Mutational analysis of a minibinder against human KIAA0147

The target was the human KIAA0147 protein.

Target sequence: GSSGSSGRHVACLARSERGLGFSIAGGKGSTPYRAGDAGIFVSRIAEGGAAHRAGTLQVGDRVLSINGVDVTEARHDHAVSLLTAASPTIALLLEREAGSGPSSG

Starting binder sequence: PSEEERRRRRRELRRLADELERAVEEAGGGPLDLRRIKRILERMYERADELEIKREVEIVMYDIPFFDDGELRKIIRELIRFLRRALR

Predicted starting complex, target first:
């Protein structure tokens, strides 16, 4: 659920044997998740997985950093490598649309 | 592309969806043949003209390293249902 009006929040996930339970799409070198936007976004959350149980991610969240590494202009496969690195926890800085910003177009 | 070329690509996409379903079914409850599945998805991506179809296929290609075979079966079945509706 939402917790405030900032549009940004942190999700911390513990790595399990089944992984983190979410995937990403977008980033340089891939088909944009949103037209005209090369950002990296949460694209799928597995029912019952770590991300789903934590409840802090939503499909469509923009990923700003992974364990402190800025991915706002990163290639898709760089972000994948950060998510798959051997770390017991993953901290994500996320941006969620609050509905207060102007739409482009 | 010409109208006939678009019809040909849609028929090819339908055939690839059937091939993808066979790949999942042939695995049964055992390990998925991820190399074959990835190859089928790549061909779907190349054939698709519609952005929504290309994006959905690419998302499944990107899902592969993040989910186990059980989740991937669900994801692939969902893609097949989407494709069959979109290509009717």

All structures and effects reported here were computed predictions rather than measurements.

1. Predicted binding to the target fell sharply after D63G in the starting design, the initial template. In the binder's third helix, D63 had formed a hydrogen bond to target S23 and a salt bridge with target R44, against which it also packed. Glycine lacks a side chain for these interactions and tends to destabilize helices, and either effect may explain why the mutant had no reliable placement on the target.

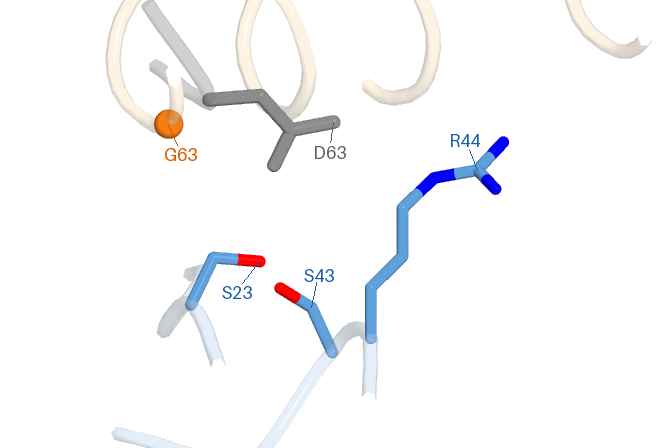
D63G, with the old side chain in gray, the new residue in orange and target S23, S43 and R44 in blue. Throughout, dashed lines are the polar contacts of just the one model drawn; the text counts only contacts that most of the models share.

2. In this binder, I59M with D68L reduced predicted binding. Binder I59 had rested against target Y33, whereas methionine only grazed target A25 and S43. In the binder's loop, L68 packed against target R18, which aspartate had scarcely reached. Lost packing on the tyrosine may have outweighed this gain, although the two effects could not be separated.

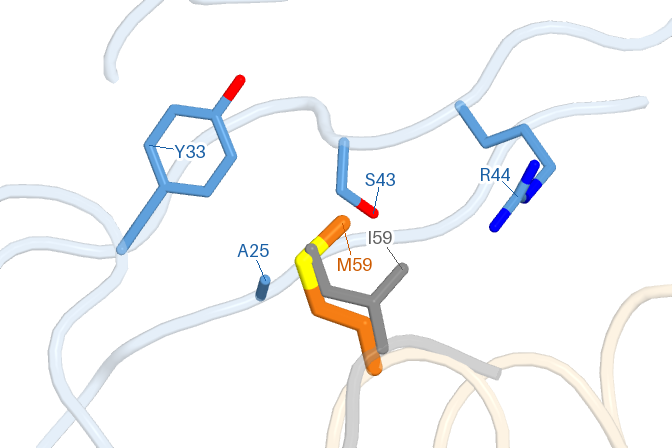
I59M beside target A25, Y33, S43 and R44.

3. With D63S and D68K in place, the binder was predicted to fall far short of the template. No dependable complex emerged. Serine could not reproduce the salt bridge from binder D63 to target R44, and K68 would bring a positive charge near target R18, so either mutation could have been responsible.

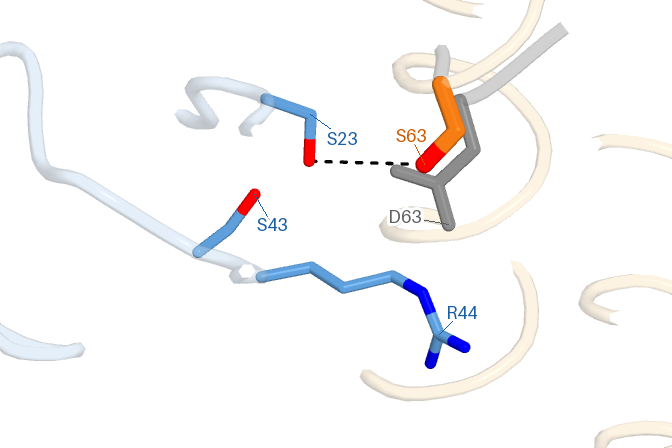
D63S with target S23, S43 and R44.

4. Modelled binding after I59V and I75L was greatly reduced. The binder's isoleucines had packed against target Y33 and R44, respectively. Valine shortens the first side chain and leucine moves the branch of the second, possibly spoiling the fit, but the mutant's position was too uncertain to reveal new contacts.

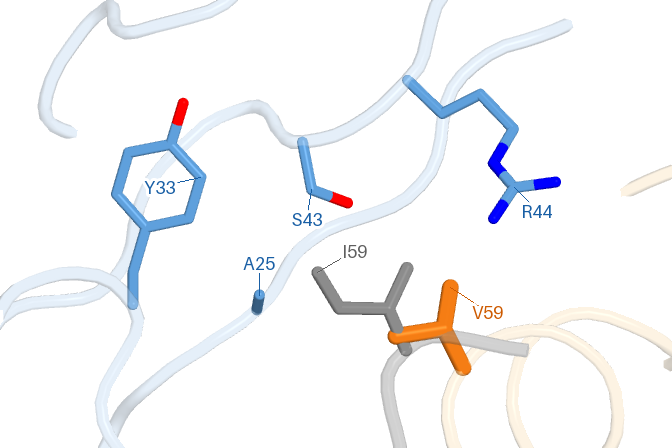
I59V with target A25, Y33, S43 and R44.

5. The mutation Y62F strongly boosted predicted binding. The binder's ring, in the third helix, kept its packing against target S30 and H76 and now also lay against target A25. Removing the hydroxyl probably let it settle more closely without the cost of burying a polar group. This mutant became the template.

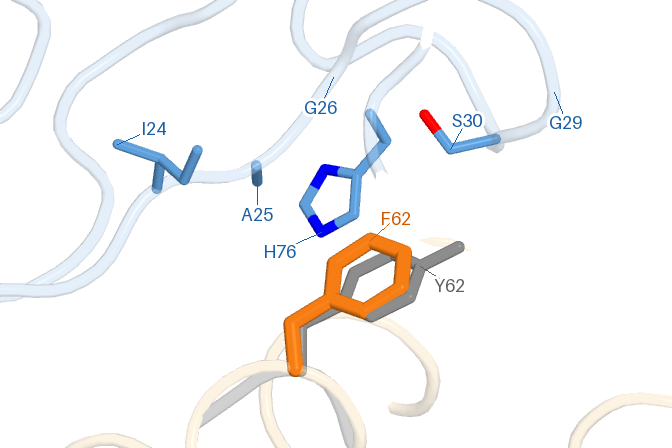
Y62F among target residues including A25, S30 and H76.

6. With I75L alone, the binder substantially underperformed the new template in the prediction. I75, in the binder's fourth helix, had packed against target R44, while the leucine mutant could not be placed with confidence. Since the two residues share size and hydrophobicity, side-chain shape appeared to matter. This mutation might also have sufficed to impair mutant 4.

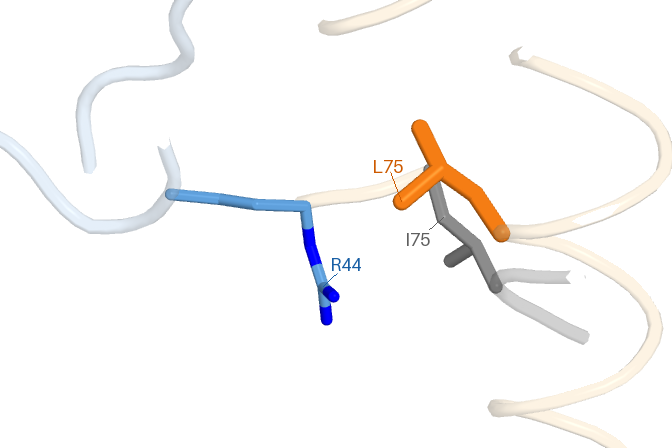
I75L next to target R44.

7. Computed binding declined after D49V and I59M. Binder position 49 had no persistent target contact in either form. M59 exchanged isoleucine's packing on target A25 and Y33 for marginal contact with target A25 and S43, although binder F66 gained packing on target F22. The resemblance to mutant 2 pointed to I59M as the likelier cause, without isolating it.

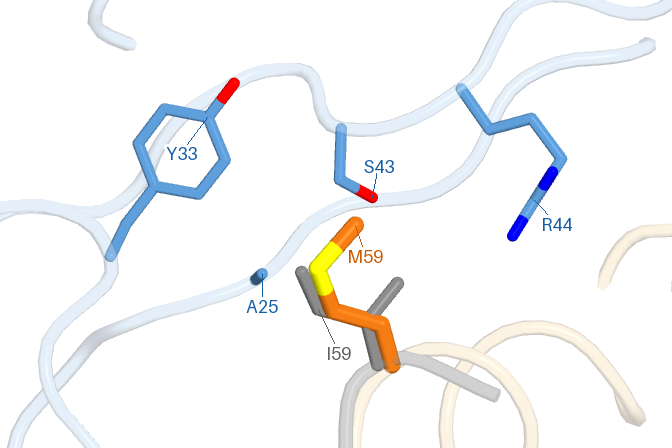
I59M near target A25, Y33, S43 and R44.

8. Together, F66A and F67S severely reduced predicted binding. Binder F66 had lain against target S23, V80, L83 and T84, and binder F67 against target G21, F22, S23, R44 and A46. Such small replacements would leave much of this surface uncovered, which may be why no credible bound arrangement was found.

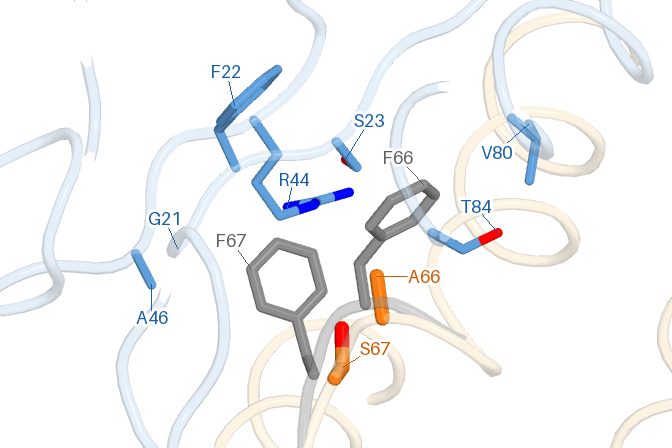
F66A and F67S overlaid on the template's pose, with target G21, F22, S23, R44, A46, V80 and T84.

9. Carrying F66L and F67V, the binder was expected to perform far below the template. Its position on the target was unresolved. Both replacements were hydrophobic, suggesting that hydrophobicity was not enough and that at least one of these sites needed the bulk or flat face of phenylalanine.

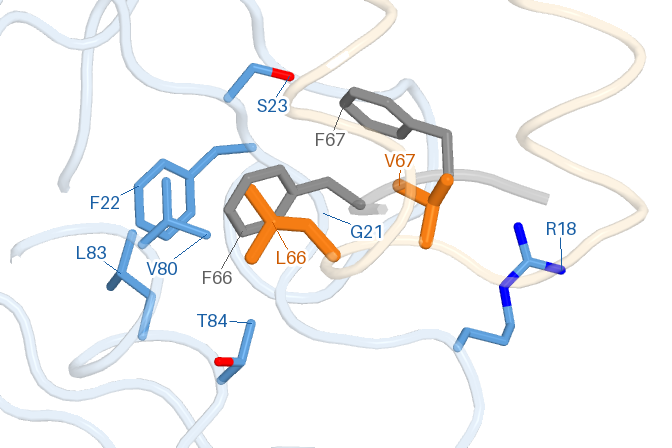
F66L and F67V with target R18, G21, F22, S23, V80, L83 and T84.

10. Predicted binding after L51V and D63H dropped steeply. Binder L51 had only brushed target T31, whereas binder D63 had engaged target S23 and R44. Histidine is bulkier than aspartate and lacks its negative charge, making it the more plausible cause, although no trustworthy complex was available to support this.

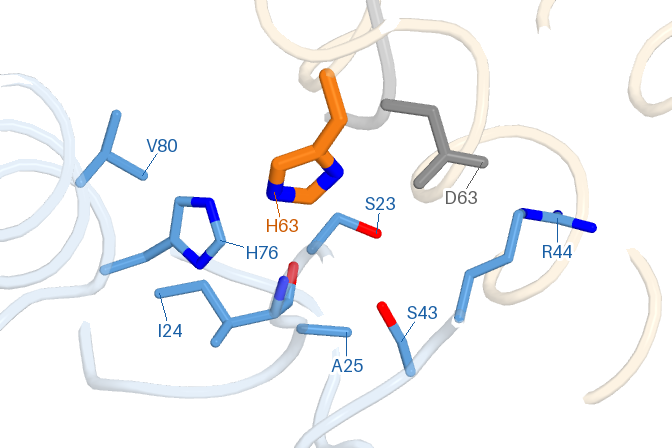
D63H superimposed on the template's pose, with target residues including S23, S43 and R44.

11. In this binder, D63N with E71I greatly weakened modelled binding. The mutant had no well-defined placement. Asparagine can form hydrogen bonds but not the salt bridge to target R44, consistent with a need for charge at binder position 63. Replacing binder E71, which had packed against target A46, may also have contributed.

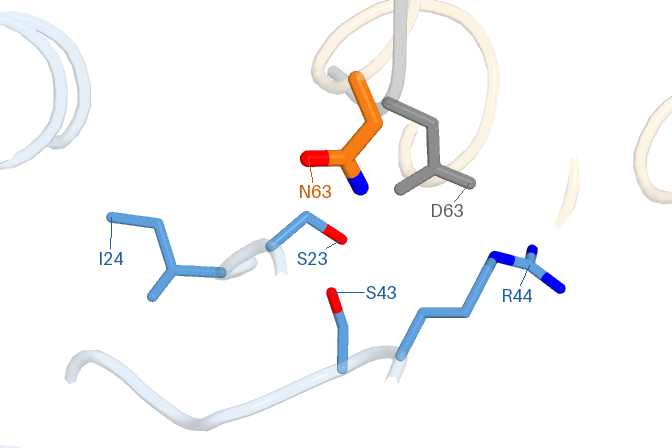
D63N laid over the template's pose, with target S23, I24, S43 and R44.

12. With E58A and F66L in place, the binder trailed the template by a wide predicted margin. Binder E58 had packed against target S30 and T31 and hydrogen-bonded to the latter's backbone and side chain. Alanine cannot supply those bonds, and leucine would probably cover less of the target helix around V80 and L83. The new contacts could not be reliably assigned.

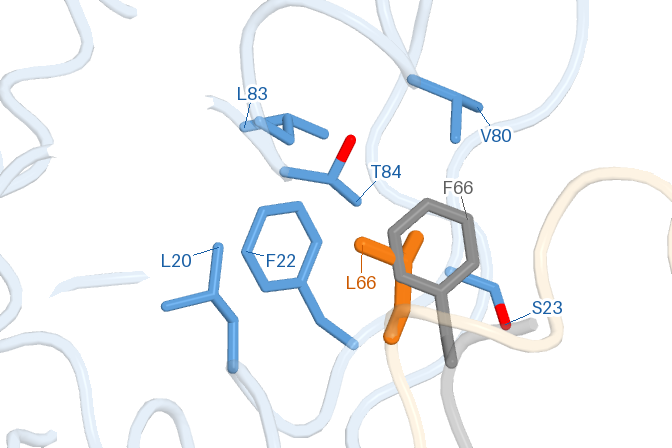
F66L with target L20, F22, S23, V80, L83 and T84.

13. Binding after V60W and D68E was predicted to be much weaker. Binder V60 and D68 had made only glancing contact with target R44 and R18, respectively, and the mutant gave no convincing complex, so the contacts did not explain the loss. Tryptophan may have crowded the region around target R44.

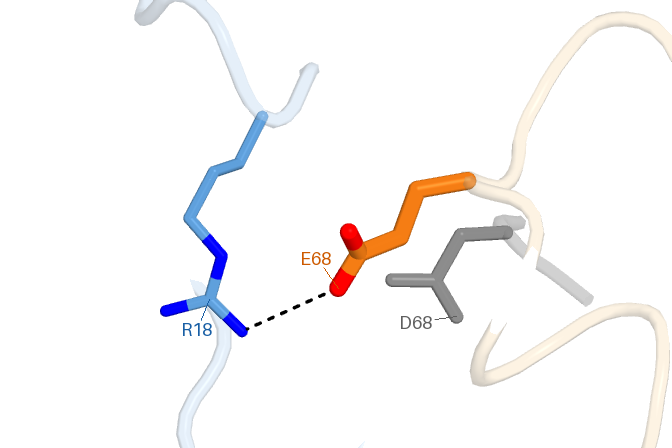
D68E beside target R18.

14. The pair R55E and F67M sharply reduced computed binding. Binder R55 had lain against target Y33, an aromatic partner generally better suited to arginine than to glutamate. Methionine removed the binder ring that had covered target G21, F22 and S23. Either change could have left the binder without a settled position.

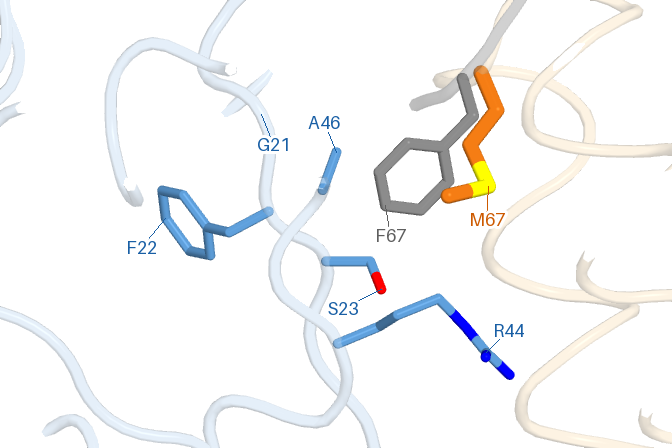
F67M overlaid on the template's pose, with target G21, F22, S23, R44 and A46.

15. With L51I and R81E, the binder was predicted to outperform the template. Binder I51 packed against target T31, which leucine had hardly touched, and binder D68 gained a salt bridge with target R18. Binder position 81 had no steady contact before or after, though its charge reversal might suit a site bearing arginines. Neither mutation could be credited alone, and both entered the template.

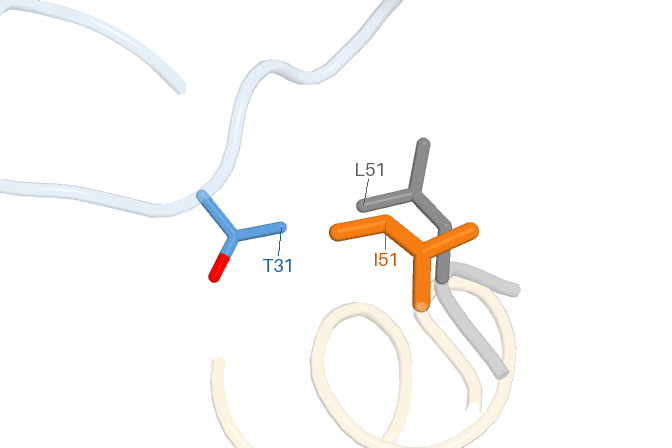
L51I next to target T31.

16. Predicted binding improved after A17V and P65T. Position 17, in the binder's first helix, still made no lasting target contact, while binder T65 lightly touched target V80 and T84. Binder F66 gained packing on target I24 and lost it on target T84. Removing proline may have relaxed the third helix and shifted this ring, although a contribution from V17 could not be excluded. Both mutations were carried forward.

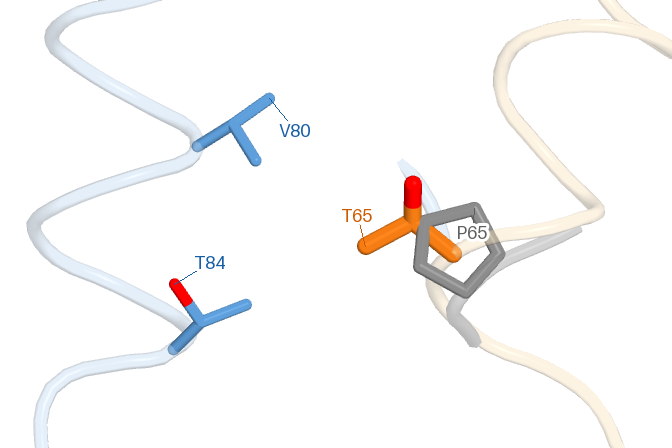
P65T with target V80 and T84.

17. In this binder, E58K with I75A greatly reduced expected binding. No reliable bound structure resulted. Lysine cannot accept hydrogen bonds from target T31 as glutamate can, and alanine removed most of the side chain that had met target R44. Both changes plausibly contributed, the latter in keeping with the sensitivity seen in mutant 6.

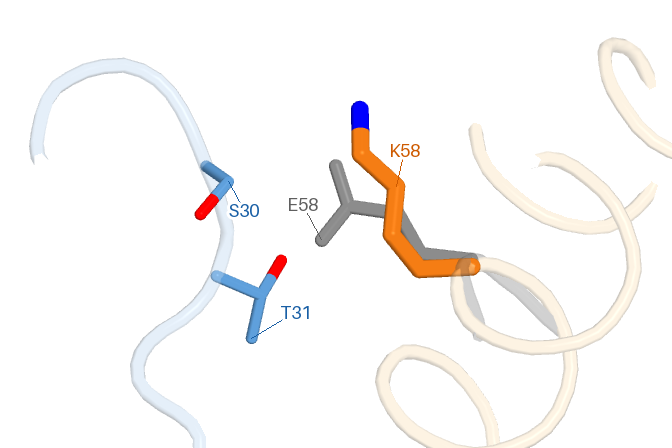
E58K superimposed on the template's pose, with target S30 and T31.

18. With E58D and F62Y in place, the binder fell far below the template in predicted binding. The shorter D58 still hydrogen-bonded to target T31 and packed against it, but lost the bond to its backbone and the packing on target S30. Binder I51 also lost its packing on target T31. Binder Y62 kept the ring's contacts and added a hydrogen bond to target S30. That bond evidently did not compensate, and mutant 5 suggested that the hydroxyl itself carried a cost.

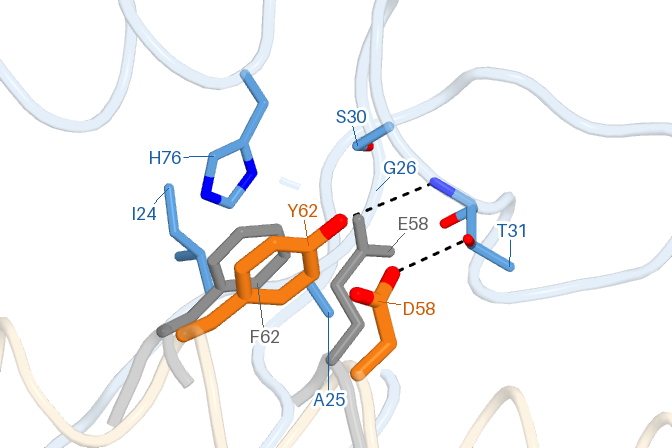
F62Y and E58D with target I24, A25, G26, S30, T31 and H76.

19. Modelled binding after D63E and F67L was severely reduced. The mutant's placement was uncertain. Glutamate preserved the charge, but its extra length may have misaligned it with target S23 and R44, while leucine removed the aromatic face that had met target G21, F22 and their neighbours. The two effects were not separable.

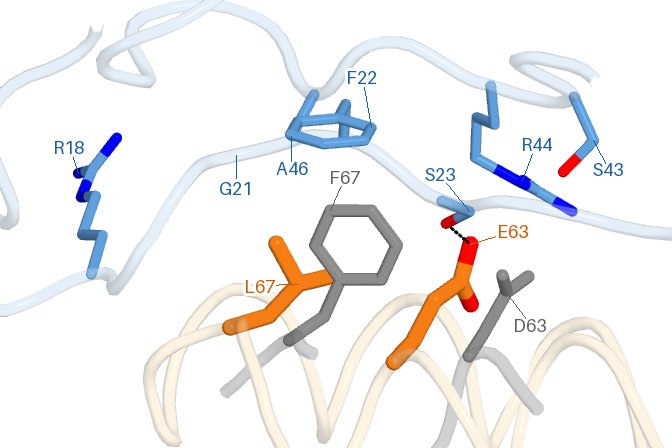
F67L and D63E with target R18, G21, F22, S23, S43, R44 and A46.

The best design was mutant 16, which carried A17V, L51I, Y62F, P65T and R81E. It was predicted to bind far better than the starting design, and its interface was modelled with confidence.

Final binder sequence: PSEEERRRRRRELRRLVDELERAVEEAGGGPLDLRRIKRILERMYERADEIEIKREVEIVMFDITFFDDGELRKIIRELIEFLRRALR

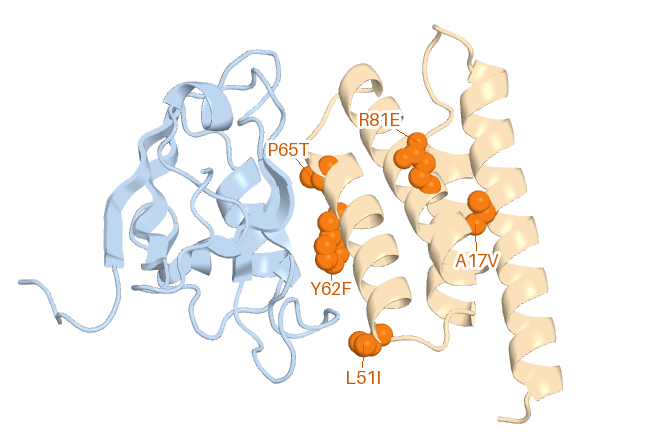
The final complex, with the target in pale blue, the binder in pale orange and side chains differing from the start as orange spheres.

Overall, the predictions favored an aromatic core on the binder's third helix and the adjoining loop. The clearest gain came from phenylalanine in place of tyrosine at binder position 62, against target A25, S30 and H76. Binder F66 spanned the target's F22 to I24 strand and its helical V80 and L83, while binder F67 covered target G21 to S23, R44 and A46.

Around this core, the favored binder had aspartate at 63 for target S23 and R44, glutamate at 58 to reach the backbone of target T31, and isoleucines at 51, 59 and 75 against target T31, Y33 and R44, respectively. Binder D68 and E78 added salt bridges to target R18 and R44, and binder Y45, R55 and E71 met target T31, Y33 and A46. Threonine at binder position 65 accompanied a further gain.

The predictions argued against replacing binder D63, shortening E58 or reversing its charge, removing the rings of F66 and F67, and reshaping I59 or I75, even conservatively. Only D63G, Y62F and I75L were examined singly, so the other preferences remained inferences from paired mutations and modelled contacts.